The target is an archaeal protein annotated as a transcription regulator AsnC/Lrp ligand binding domain-containing protein.

Target sequence: MIFIMFATANPERFADLFHLLRNMNVPEGIKIREKLEIFGKPDVVLVFEAPNEELASSFIEQFGRVSTVTTHLAMRVK

Starting antibody Fv, numbered sequentially along each chain: VH: EVQLQQSGAELVKPGASVKLSCTASGFIFPRYFFHWVKQRPEQGLEWIGRIYIHDGDTRYDPKFQGKATITADTSSNSAYLQVSSLTSEDTAVYYCARFDKRIGAMDYWGQGTSVTVSS VL: DIQMTQTTSSLSASLGDRVTISCRASQDVGNNLNWYQQKPDGTVKLLIYYTDELQSGVPSRFSGSGSGTDYSLTISNLEQEDVATYFCQQIGYSSSTFGGGTKLEIK

Backbone model:
Amino acid sequence: MIFIMFATANPERFADLFHLLRNMNVPEGIKIREKLEIFGKPDVVLVFEAPNEELASSFIEQFGRVSTVTTHLAMRVK
Amino acid sequence: EVQLQQSGAELVKPGASVKLSCTASGFIFPRYFFHWVKQRPEQGLEWIGRIYIHDGDTRYDPKFQGKATITADTSSNSAYLQVSSLTSEDTAVYYCARFDKRIGAMDYWGQGTSVTVSS
Amino acid sequence: DIQMTQTTSSLSASLGDRVTISCRASQDVGNNLNWYQQKPDGTVKLLIYYTDELQSGVPSRFSGSGSGTDYSLTISNLEQEDVATYFCQQIGYSSSTFGGGTKLEIK
């Protein structure tokens, strides 16, 4: 399953968010596909694969301490 | 490659103003903050202030509020520091530096501009 | 306003030594603590950012540590090119403060 996480940090927390992105805990079963900085809002987009919504939710939880996150299930358009 | 090229040395009289430049190359200029740092002879580094190029937002150390003015021109990829009402206390080397918000640090510095205020 | 203190203003050591330079903040700086090297010719380079992350191109003999108010820069296996002044820095969105600097010499 493909998920897209959007993260927005207060300016005082930018370094914290990017530090976490460099040192994030990636559980078995999670595959990172894209890690992108946006010059605007949101600040970061993370595209990843997870086997289910439960593992995806657990994985993105670490970003909630340094930013506001939203996560969406996505599918490829053929 | 990332480069910050600062303007040449200045010899100025008390009471005048000076405007220093810092020209950037090798990166996307509007995506960074630019900081200015003062170093008096045989002294440490003093933070003056910074500008965020994207929106023009400026912040200053209280010591330099009203003394220093930081501006930028995206068409020339340049940041500027103006120091007004010069005194002997303003004799220093002035550095510009690029700040990368992703690491929270000033990752590239210019070579410095020497300003001498003489009577 | 945050004060940054480097109590050792100068330090003399031998080639190959391990040296540690200390930096203390007047309040918790949340790991947003950087180290810079200024060579005798005035050239300034970033060494360490975010307490312990090594800047690209900086030799691995440099390392940083600390948390809260107490931070350190360590240079292992000291080399002649390490003759410089070392500054710690706290930096936020609206303000920044440097430590007073520690001048390192080879004896």
């Amino acid at each position: 399953m493909i998920f897209i996480m959007f993260a927005t940090a207060n300016p005082e927390r930018f370094a914290d968010l990017f530090h976490l992105l460099r040192n994030m805990n990636v559980p078995e079963g999670i595959k990172i596909r894209e890690k992108l900085e946006i010059f605007g809002k949101p600040d970061v987009v993370l595209v990843f694969e997870a086997p289910n919504e439960e593992l995806a939710s657990s994985f993105i939880e670490q970003f909630g301490r340094v930013s506001t996150v939203t996560t969406h299930l996505a599918m490829r358009v053929k | 490659e990332v480069q910050l090229q600062q303007s040449g040395a200045e010899l100025v009289k008390p009471g005048a103003s000076v405007k220093l430049s810092c020209t950037a190359s090798g990166f996307i200029f509007p995506r960074y903050f630019f900081h200015w740092v003062k170093q008096r002879p045989e002294q440490g580094l003093e933070w003056i202030g910074r500008i965020y190029i994207h929106d023009g937002d400026t912040r200053y150390d209280p010591k330099f509020q009203g003394k220093a003015t930081i501006t930028a021109d995206t068409s020339s990829n340049s940041a500027y520091l103006q120091v007004s009402s010069l005194t002997s206390e303003d004799t220093a080397v002035y550095y510009c530096a690029r700040f990368d918000k992703r690491i929270g640090a000033m990752d590239y510095w210019g070579q410095g501009t020497s300003v001498t205020v003489s009577s | 306003d945050i004060q940054m203190t480097q109590t050792t203003s100068s330090l003399s050591a031998s080639l190959g030594d391990r040296v540690t330079i200390s930096c203390r903040a007047s309040q918790d700086v949340g790991n947003n603590l950087n180290w810079y090297q200024q060579k005798p010719d005035g050239t300034v380079k970033l060494l360490i950012y975010y307490t312990d992350e090594l800047q690209s191109g900086v030799p691995s003999r440099f390392s940083g540590s600390g948390s809260g108010t107490d931070y350190s820069l360590t240079i292992s296996n000291l080399e002649q090119e390490d003759v410089a002044t070392y500054f710690c820095q706290q930096i936020g969105y609206s303000s920044s403060t440097f430590g007073g600097g520690t001048k390192l010499e080879i004896k």

All structures were modelled, and the effects on binding were predicted from those models rather than measured.

## Variant 1

Heavy-chain I103L with light-chain G30F and Y50H ranked far worse than the starting baseline. Light-chain Y50, in CDR-L2, had rested against target A15, D16 and H19 and hydrogen-bonded to D16, while the other mutated residues made only glancing contact. The shorter histidine may have missed that bond, but the complex could not be modelled reliably.

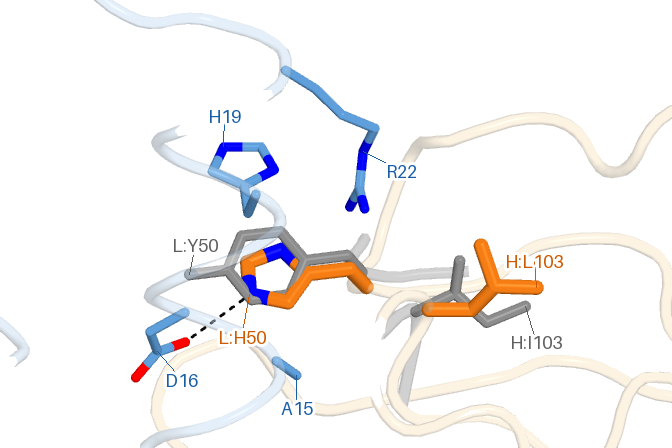
Light-chain Y50H and heavy-chain I103L near target A15, D16, H19 and R22, with old side chains gray, new ones orange and target residues blue. Throughout, dashed lines are the polar contacts of just the one model drawn; the text follows the consensus of the predictions, so the two can differ.

## Variant 2

Combining heavy-chain I103V and G104K with light-chain Y93D was expected to reduce affinity sharply, and gave no dependable structure. Light-chain Y93, in CDR-L3, had lain against target P11 and E12, where aspartate would face another acid. Lysine may also have crowded target A15, which the glycine had skimmed.

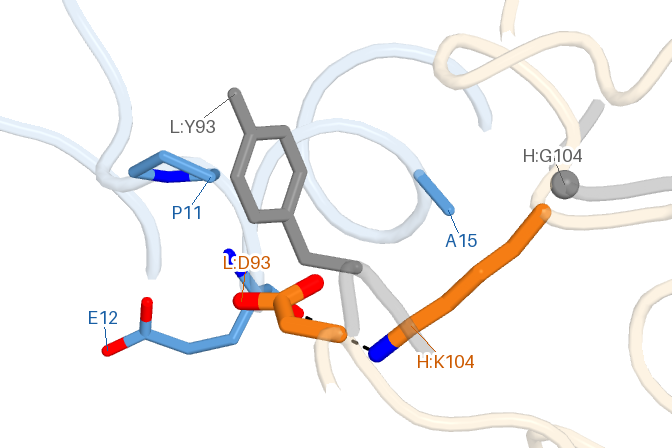
Light-chain Y93D and heavy-chain G104K beside target P11, E12 and A15.

## Variant 3

Heavy-chain R31K and I103V plus light-chain S94G ranked worse. Lysine preserved the CDR-H1 contact with target F39, but faint contacts with target R22 and E12 disappeared. Heavy-chain D100 approached the like-charged target E37, a possible cost despite new packing against target F14 and G40.

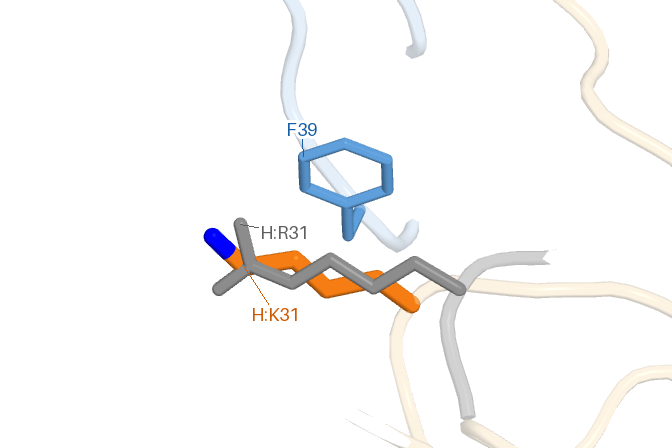
Heavy-chain R31K next to target F39.

## Variant 4

Predicted affinity fell steeply with heavy-chain R102E and light-chain Y50A and G92I. Heavy-chain R102, in CDR-H3, had leaned on target F18 and formed a salt bridge with target E37. Charge reversal probably turned that attraction into repulsion, although the light-chain Y50 ring was also gone and the binding mode was uncertain.

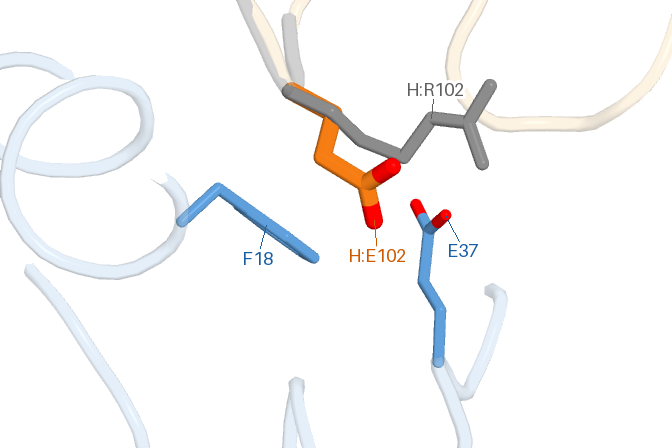
Heavy-chain R102E near target F18 and E37, with the variant overlaid on the baseline pose.

## Variant 5

The variant carrying heavy-chain R31L and light-chain Y49K and Y50W ranked far worse, with no trustworthy placement on the target. Tryptophan kept an aromatic ring but lacked the hydroxyl suited to target D16. Lysine at light-chain framework position 49 may also have been repelled by target R22, which the original tyrosine had brushed.

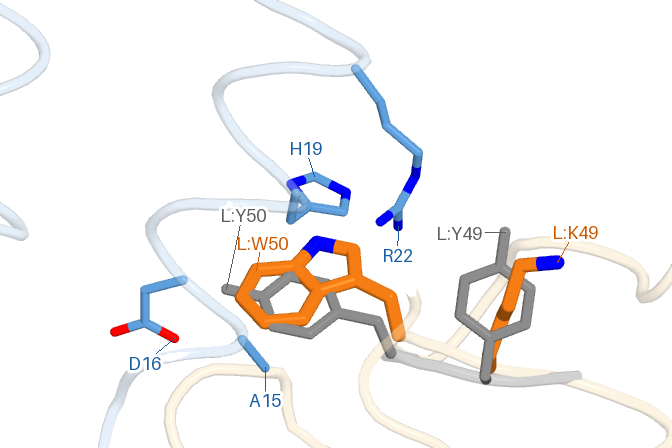
Light-chain Y50W and Y49K beside target A15, D16, H19 and R22.

## Variant 6

Heavy-chain I103W with light-chain Y49Q and Y50L was expected to reduce affinity greatly. Leucine's side chain could not hydrogen-bond to target D16, and tryptophan added bulk near target A15 and R22. Without a reliable complex, either explanation remained tentative.

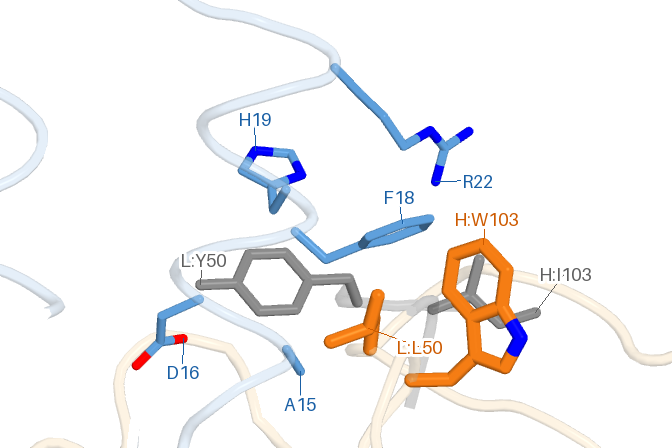
Light-chain Y50L and heavy-chain I103W near target A15, D16, F18, H19 and R22.

## Variant 7

Heavy-chain G104V and light-chain S94N together ranked worse. Valine gained packing against target F14 and A15, and heavy-chain K101 reached target F18 and D43. However, light-chain Y93 lost its packing and backbone hydrogen bond with target E12, so the gains in CDR-H3 may have come at the expense of CDR-L3.

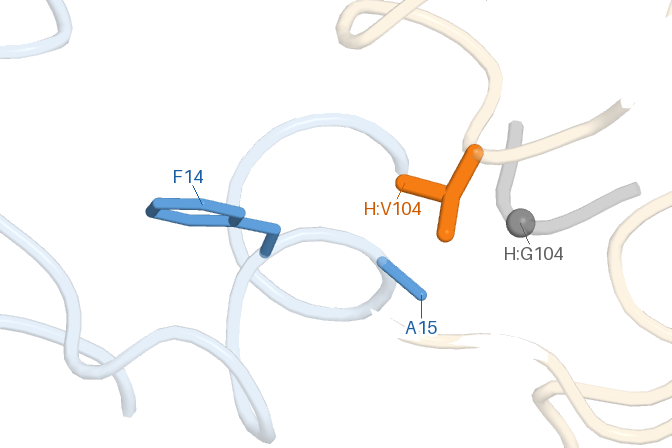
Heavy-chain G104V against target F14 and A15.

## Variant 8

A large drop in rank followed heavy-chain K101L, R102N and I103L with light-chain Y50W. CDR-H3 gave up its positive charges near the acidic target E37 and D43, including the salt bridge to E37, while CDR-L2 lost its tyrosine. The model was too uncertain to separate these effects.

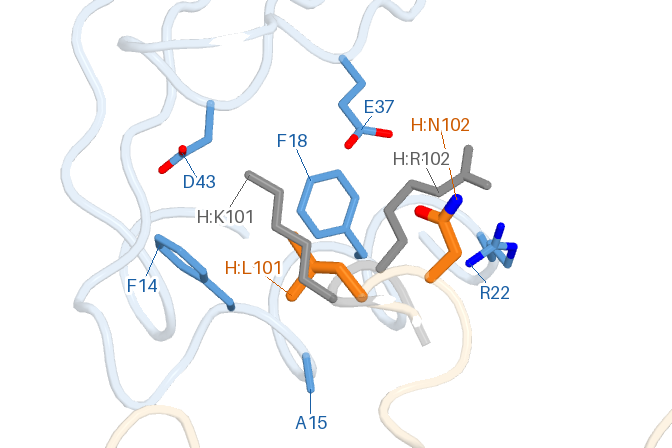
Heavy-chain R102N and K101L among target F14, A15, F18, R22, E37 and D43.

## Variant 9

Heavy-chain R31G, F33Y and H54Y with light-chain G30E were expected to reduce affinity. Glycine surrendered most of heavy-chain R31's contact with target F39, although heavy-chain Y54 now covered target F39 and G40. In CDR-L1, the new glutamate formed a salt bridge with target R13 but also sat close to target D16, where repulsion may have offset the gain.

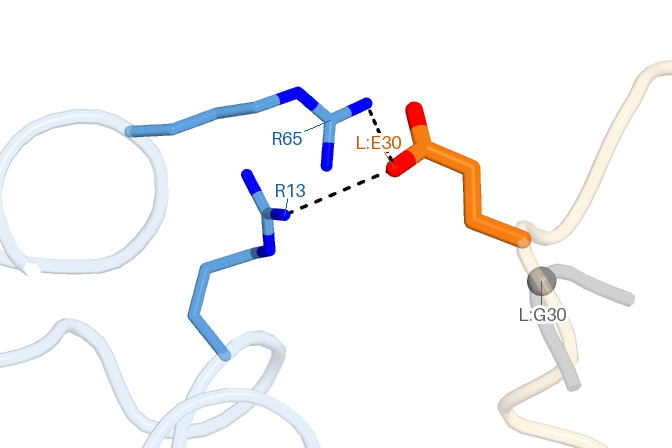
Light-chain G30E with target R13 and R65.

## Variant 10

With heavy-chain K101I and I103V and light-chain G30N and Y93W, the design ranked worse. Isoleucine maintained contact with target F14 but carried no charge, and heavy-chain R31 formed a salt bridge with the nearby target D43. Tryptophan held on to target P11 but lost the tyrosine's packing and backbone hydrogen bond with target E12, plausibly contributing to the decline.

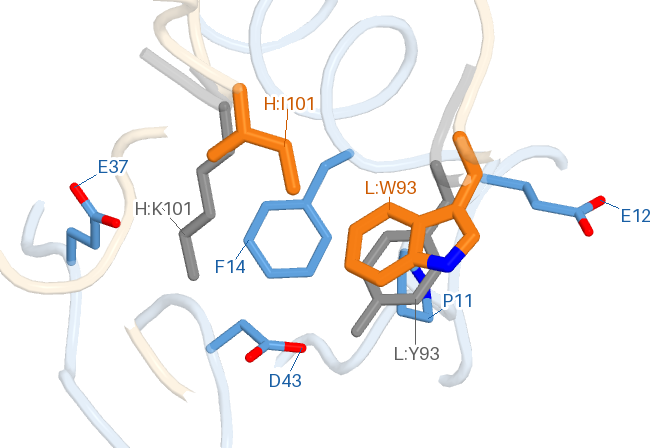
Heavy-chain K101I and light-chain Y93W near target P11, E12, F14, E37 and D43.

## Variant 11

Light-chain Y50S, E53Q and Y93K lowered the predicted affinity. Serine and glutamine made no lasting target contact, forfeiting the hydrogen bonds to target D16 and H19 and the salt bridge to target R22. The antibody shifted, with the new lysine lying against target N10 and heavy-chain R102 losing its backbone bond to target R22. CDR-L2 therefore appeared to help set the orientation.

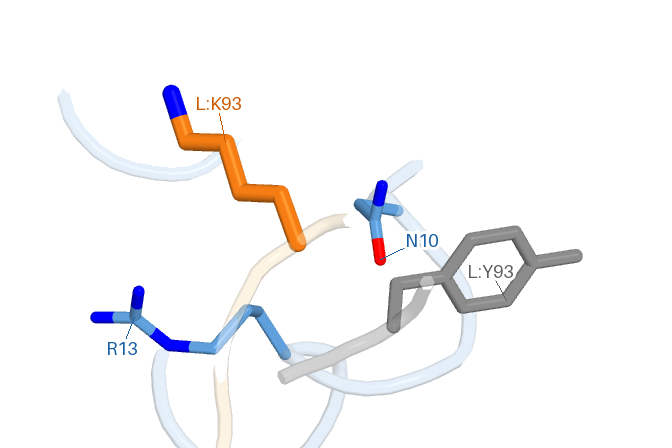
Light-chain Y93K near target N10 and R13, with the baseline binder overlaid on the new pose.

## Variant 12

Heavy-chain R31M combined with light-chain Y50Q, G92R and S94R ranked far worse and yielded no credible complex. Glutamine could donate a hydrogen bond but lacked a ring to lay against target A15 and H19. The arginines might have complemented target E12, yet they replaced small residues and may have crowded that loop.

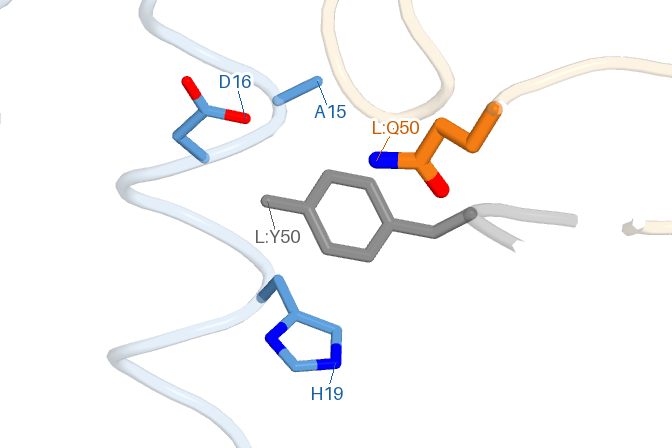
Light-chain Y50Q beside target A15, D16 and H19.

## Variant 13

Affinity was expected to decline with heavy-chain R31T and light-chain Y50A, Y93R and S94T. Heavy-chain T31 still met target F39, but alanine lost the tyrosine's contacts and arginine only grazed target N10 and E12. As in variant 11, replacing both light-chain tyrosines accompanied a shifted pose and loss of the backbone bond from heavy-chain R102 to target R22.

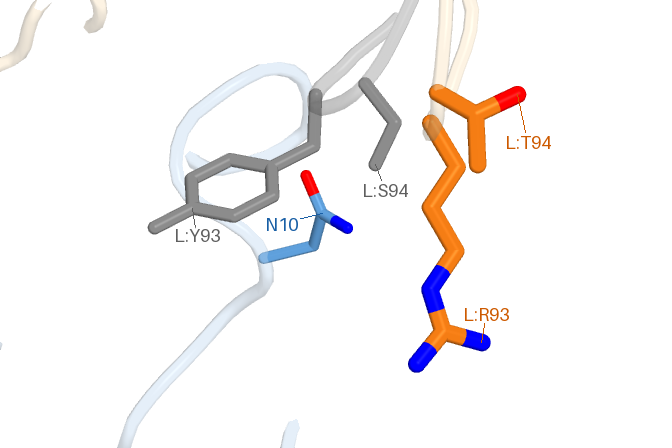
Light-chain Y93R and S94T near target N10, with the baseline binder overlaid on the new pose.

## Variant 14

Heavy-chain R31K and I103T with light-chain G30N and Y50F ranked far worse, and the binding mode was unresolved. Phenylalanine removed only the tyrosine's hydroxyl, pointing to a role for the hydrogen bond with target D16. The accompanying mutations, including a polar threonine near target A15, prevented a firm attribution.

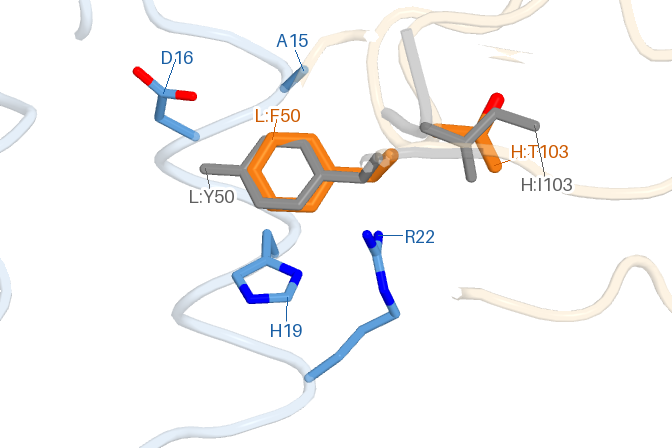
Light-chain Y50F and heavy-chain I103T near target A15, D16, H19 and R22.

## Variant 15

Heavy-chain Y52E with light-chain G30D and S95P was expected to enhance affinity and became the baseline. Aspartate lay against target R13 and formed a salt bridge with it. Being shorter than the glutamate of variant 9, it may have avoided repulsion from target D16. Heavy-chain E52 only skimmed target K41, and the proline made no stable contact. Heavy-chain R50 gained a salt bridge to target E12, while heavy-chain F33 and H54 settled against target F14 and G40, respectively. These gains apparently outweighed the hydrogen bonds lost by light-chain E53 and Y93.

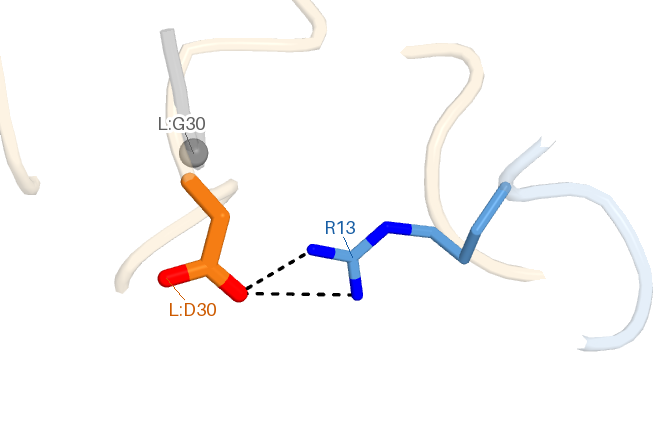
Light-chain G30D beside target R13.

## Variant 16

Adding heavy-chain R31K and R102N ranked better, and both were carried forward. Lysine retained the contact with target F39 and the salt bridge to target E37 that arginine made in the baseline. Asparagine kept the packing against target F18 and the backbone bond to target R22, while exchanging its predecessor's salt bridge to E37 for a hydrogen bond. Light-chain E53 regained its bond to target H19, though heavy-chain D100 neared target E37. The contacts did not clearly explain the gain. Both mutations had appeared in poorer variants, so those results could not simply be blamed on them.

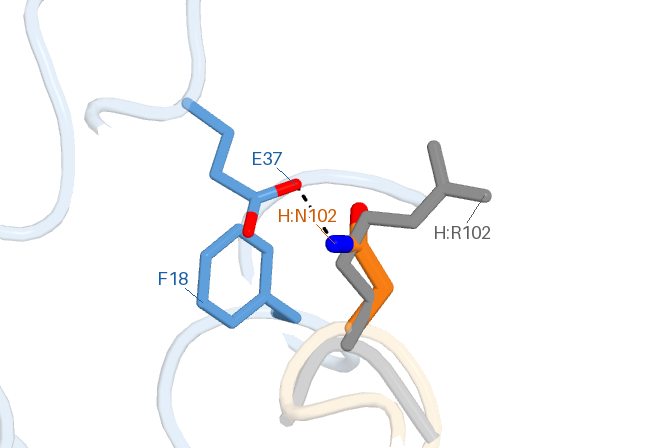
Heavy-chain R102N beside target F18 and E37.

## Variant 17

Heavy-chain E52L and F99L with light-chain Y50L and G92S ranked far worse than the updated baseline. The leucines replaced a charge near target K41, a ring against target F14 and the tyrosine bonded to target D16. Any of these losses could have mattered, and no dependable structure emerged to distinguish them.

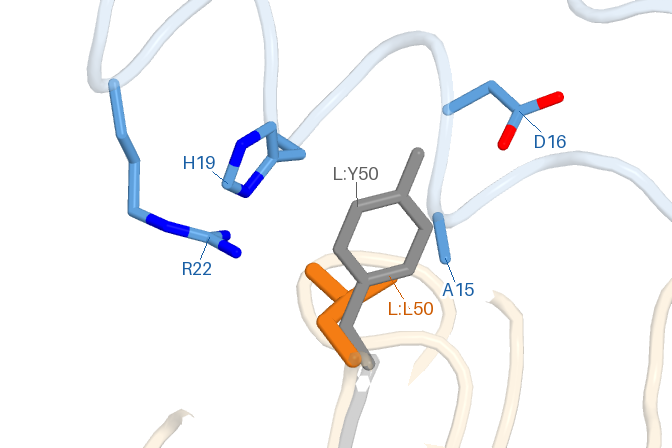
Light-chain Y50L near target A15, D16, H19 and R22, with the variant overlaid on the baseline pose.

## Variant 18

Heavy-chain R50K, H54F and N102V with light-chain L33V were expected to enhance affinity, and all were kept. Lysine preserved the salt bridge to target E12, and phenylalanine offered a more hydrophobic ring to target F39 and G40. Heavy-chain V102 traded the hydrogen bond to target E37 for packing, keeping the contact with target F18 and the backbone bond to target R22. That position thus seemed to need neither charge nor a polar side chain. Light-chain V33 made no persistent target contact, and heavy-chain F99 lost its packing against target F14. No single mutation could be credited.

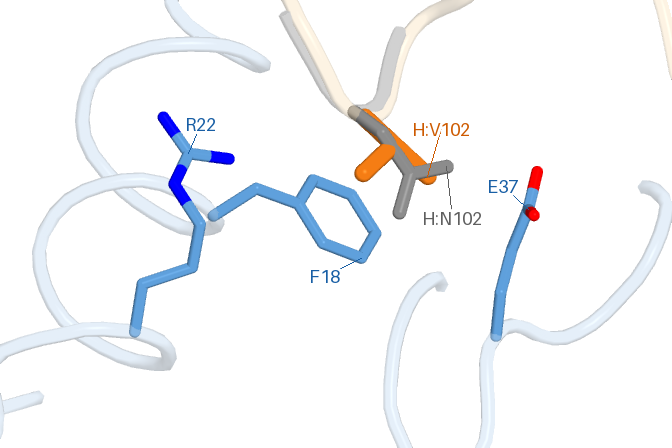
Heavy-chain N102V among target F18, R22 and E37.

## What the predictions favor

Variant 18 was the best design, ranking far better than the start with a confidently modelled interface. It carried heavy-chain R31K, R50K, Y52E, H54F and R102V, and light-chain G30D, L33V and S95P.

Final sequence: VH: EVQLQQSGAELVKPGASVKLSCTASGFIFPKYFFHWVKQRPEQGLEWIGKIEIFDGDTRYDPKFQGKATITADTSSNSAYLQVSSLTSEDTAVYYCARFDKVIGAMDYWGQGTSVTVSS VL: DIQMTQTTSSLSASLGDRVTISCRASQDVDNNVNWYQQKPDGTVKLLIYYTDELQSGVPSRFSGSGSGTDYSLTISNLEQEDVATYFCQQIGYSPSTFGGGTKLEIK

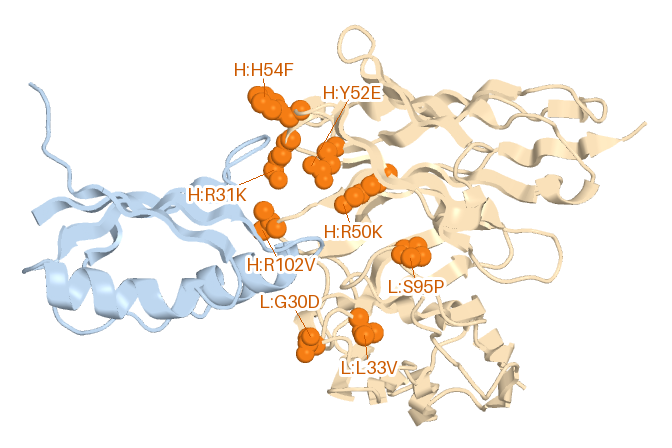
The final complex, with the target pale blue, the binder pale orange and side chains that differ from the start shown as orange spheres.

The predictions favored keeping light-chain Y50, with its ring against target A15 and H19 and its hydroxyl available to target D16. Every variant replacing it ranked worse, though none changed it alone. Light-chain N32 also hydrogen-bonded to target D16, and light-chain Y93 ended up packed against and hydrogen-bonded to target R13.

Charges were best matched locally. Light-chain D30 and E53 paired with target R13 and R22, respectively. Heavy-chain K50 and R59 paired with target E12, heavy-chain K31 with target E37, and heavy-chain K101 with target D43. That last lysine also lay against target F14 and F18 and bonded to the backbone of target I38 and G40.

The target's aromatic residues suited hydrophobic partners: heavy-chain F33 for target F14, heavy-chain I28 and F54 for target F39, and heavy-chain V102 for target F18, with its backbone bonded to target R22.

On the evidence of combined mutations, the predictions argued against replacing light-chain Y50 or Y93, altering heavy-chain I103 or G104, and removing the charge of heavy-chain K101. They also discouraged acidic side chains close to target D16 or E37, where heavy-chain D100 remained an unresolved like-charge contact.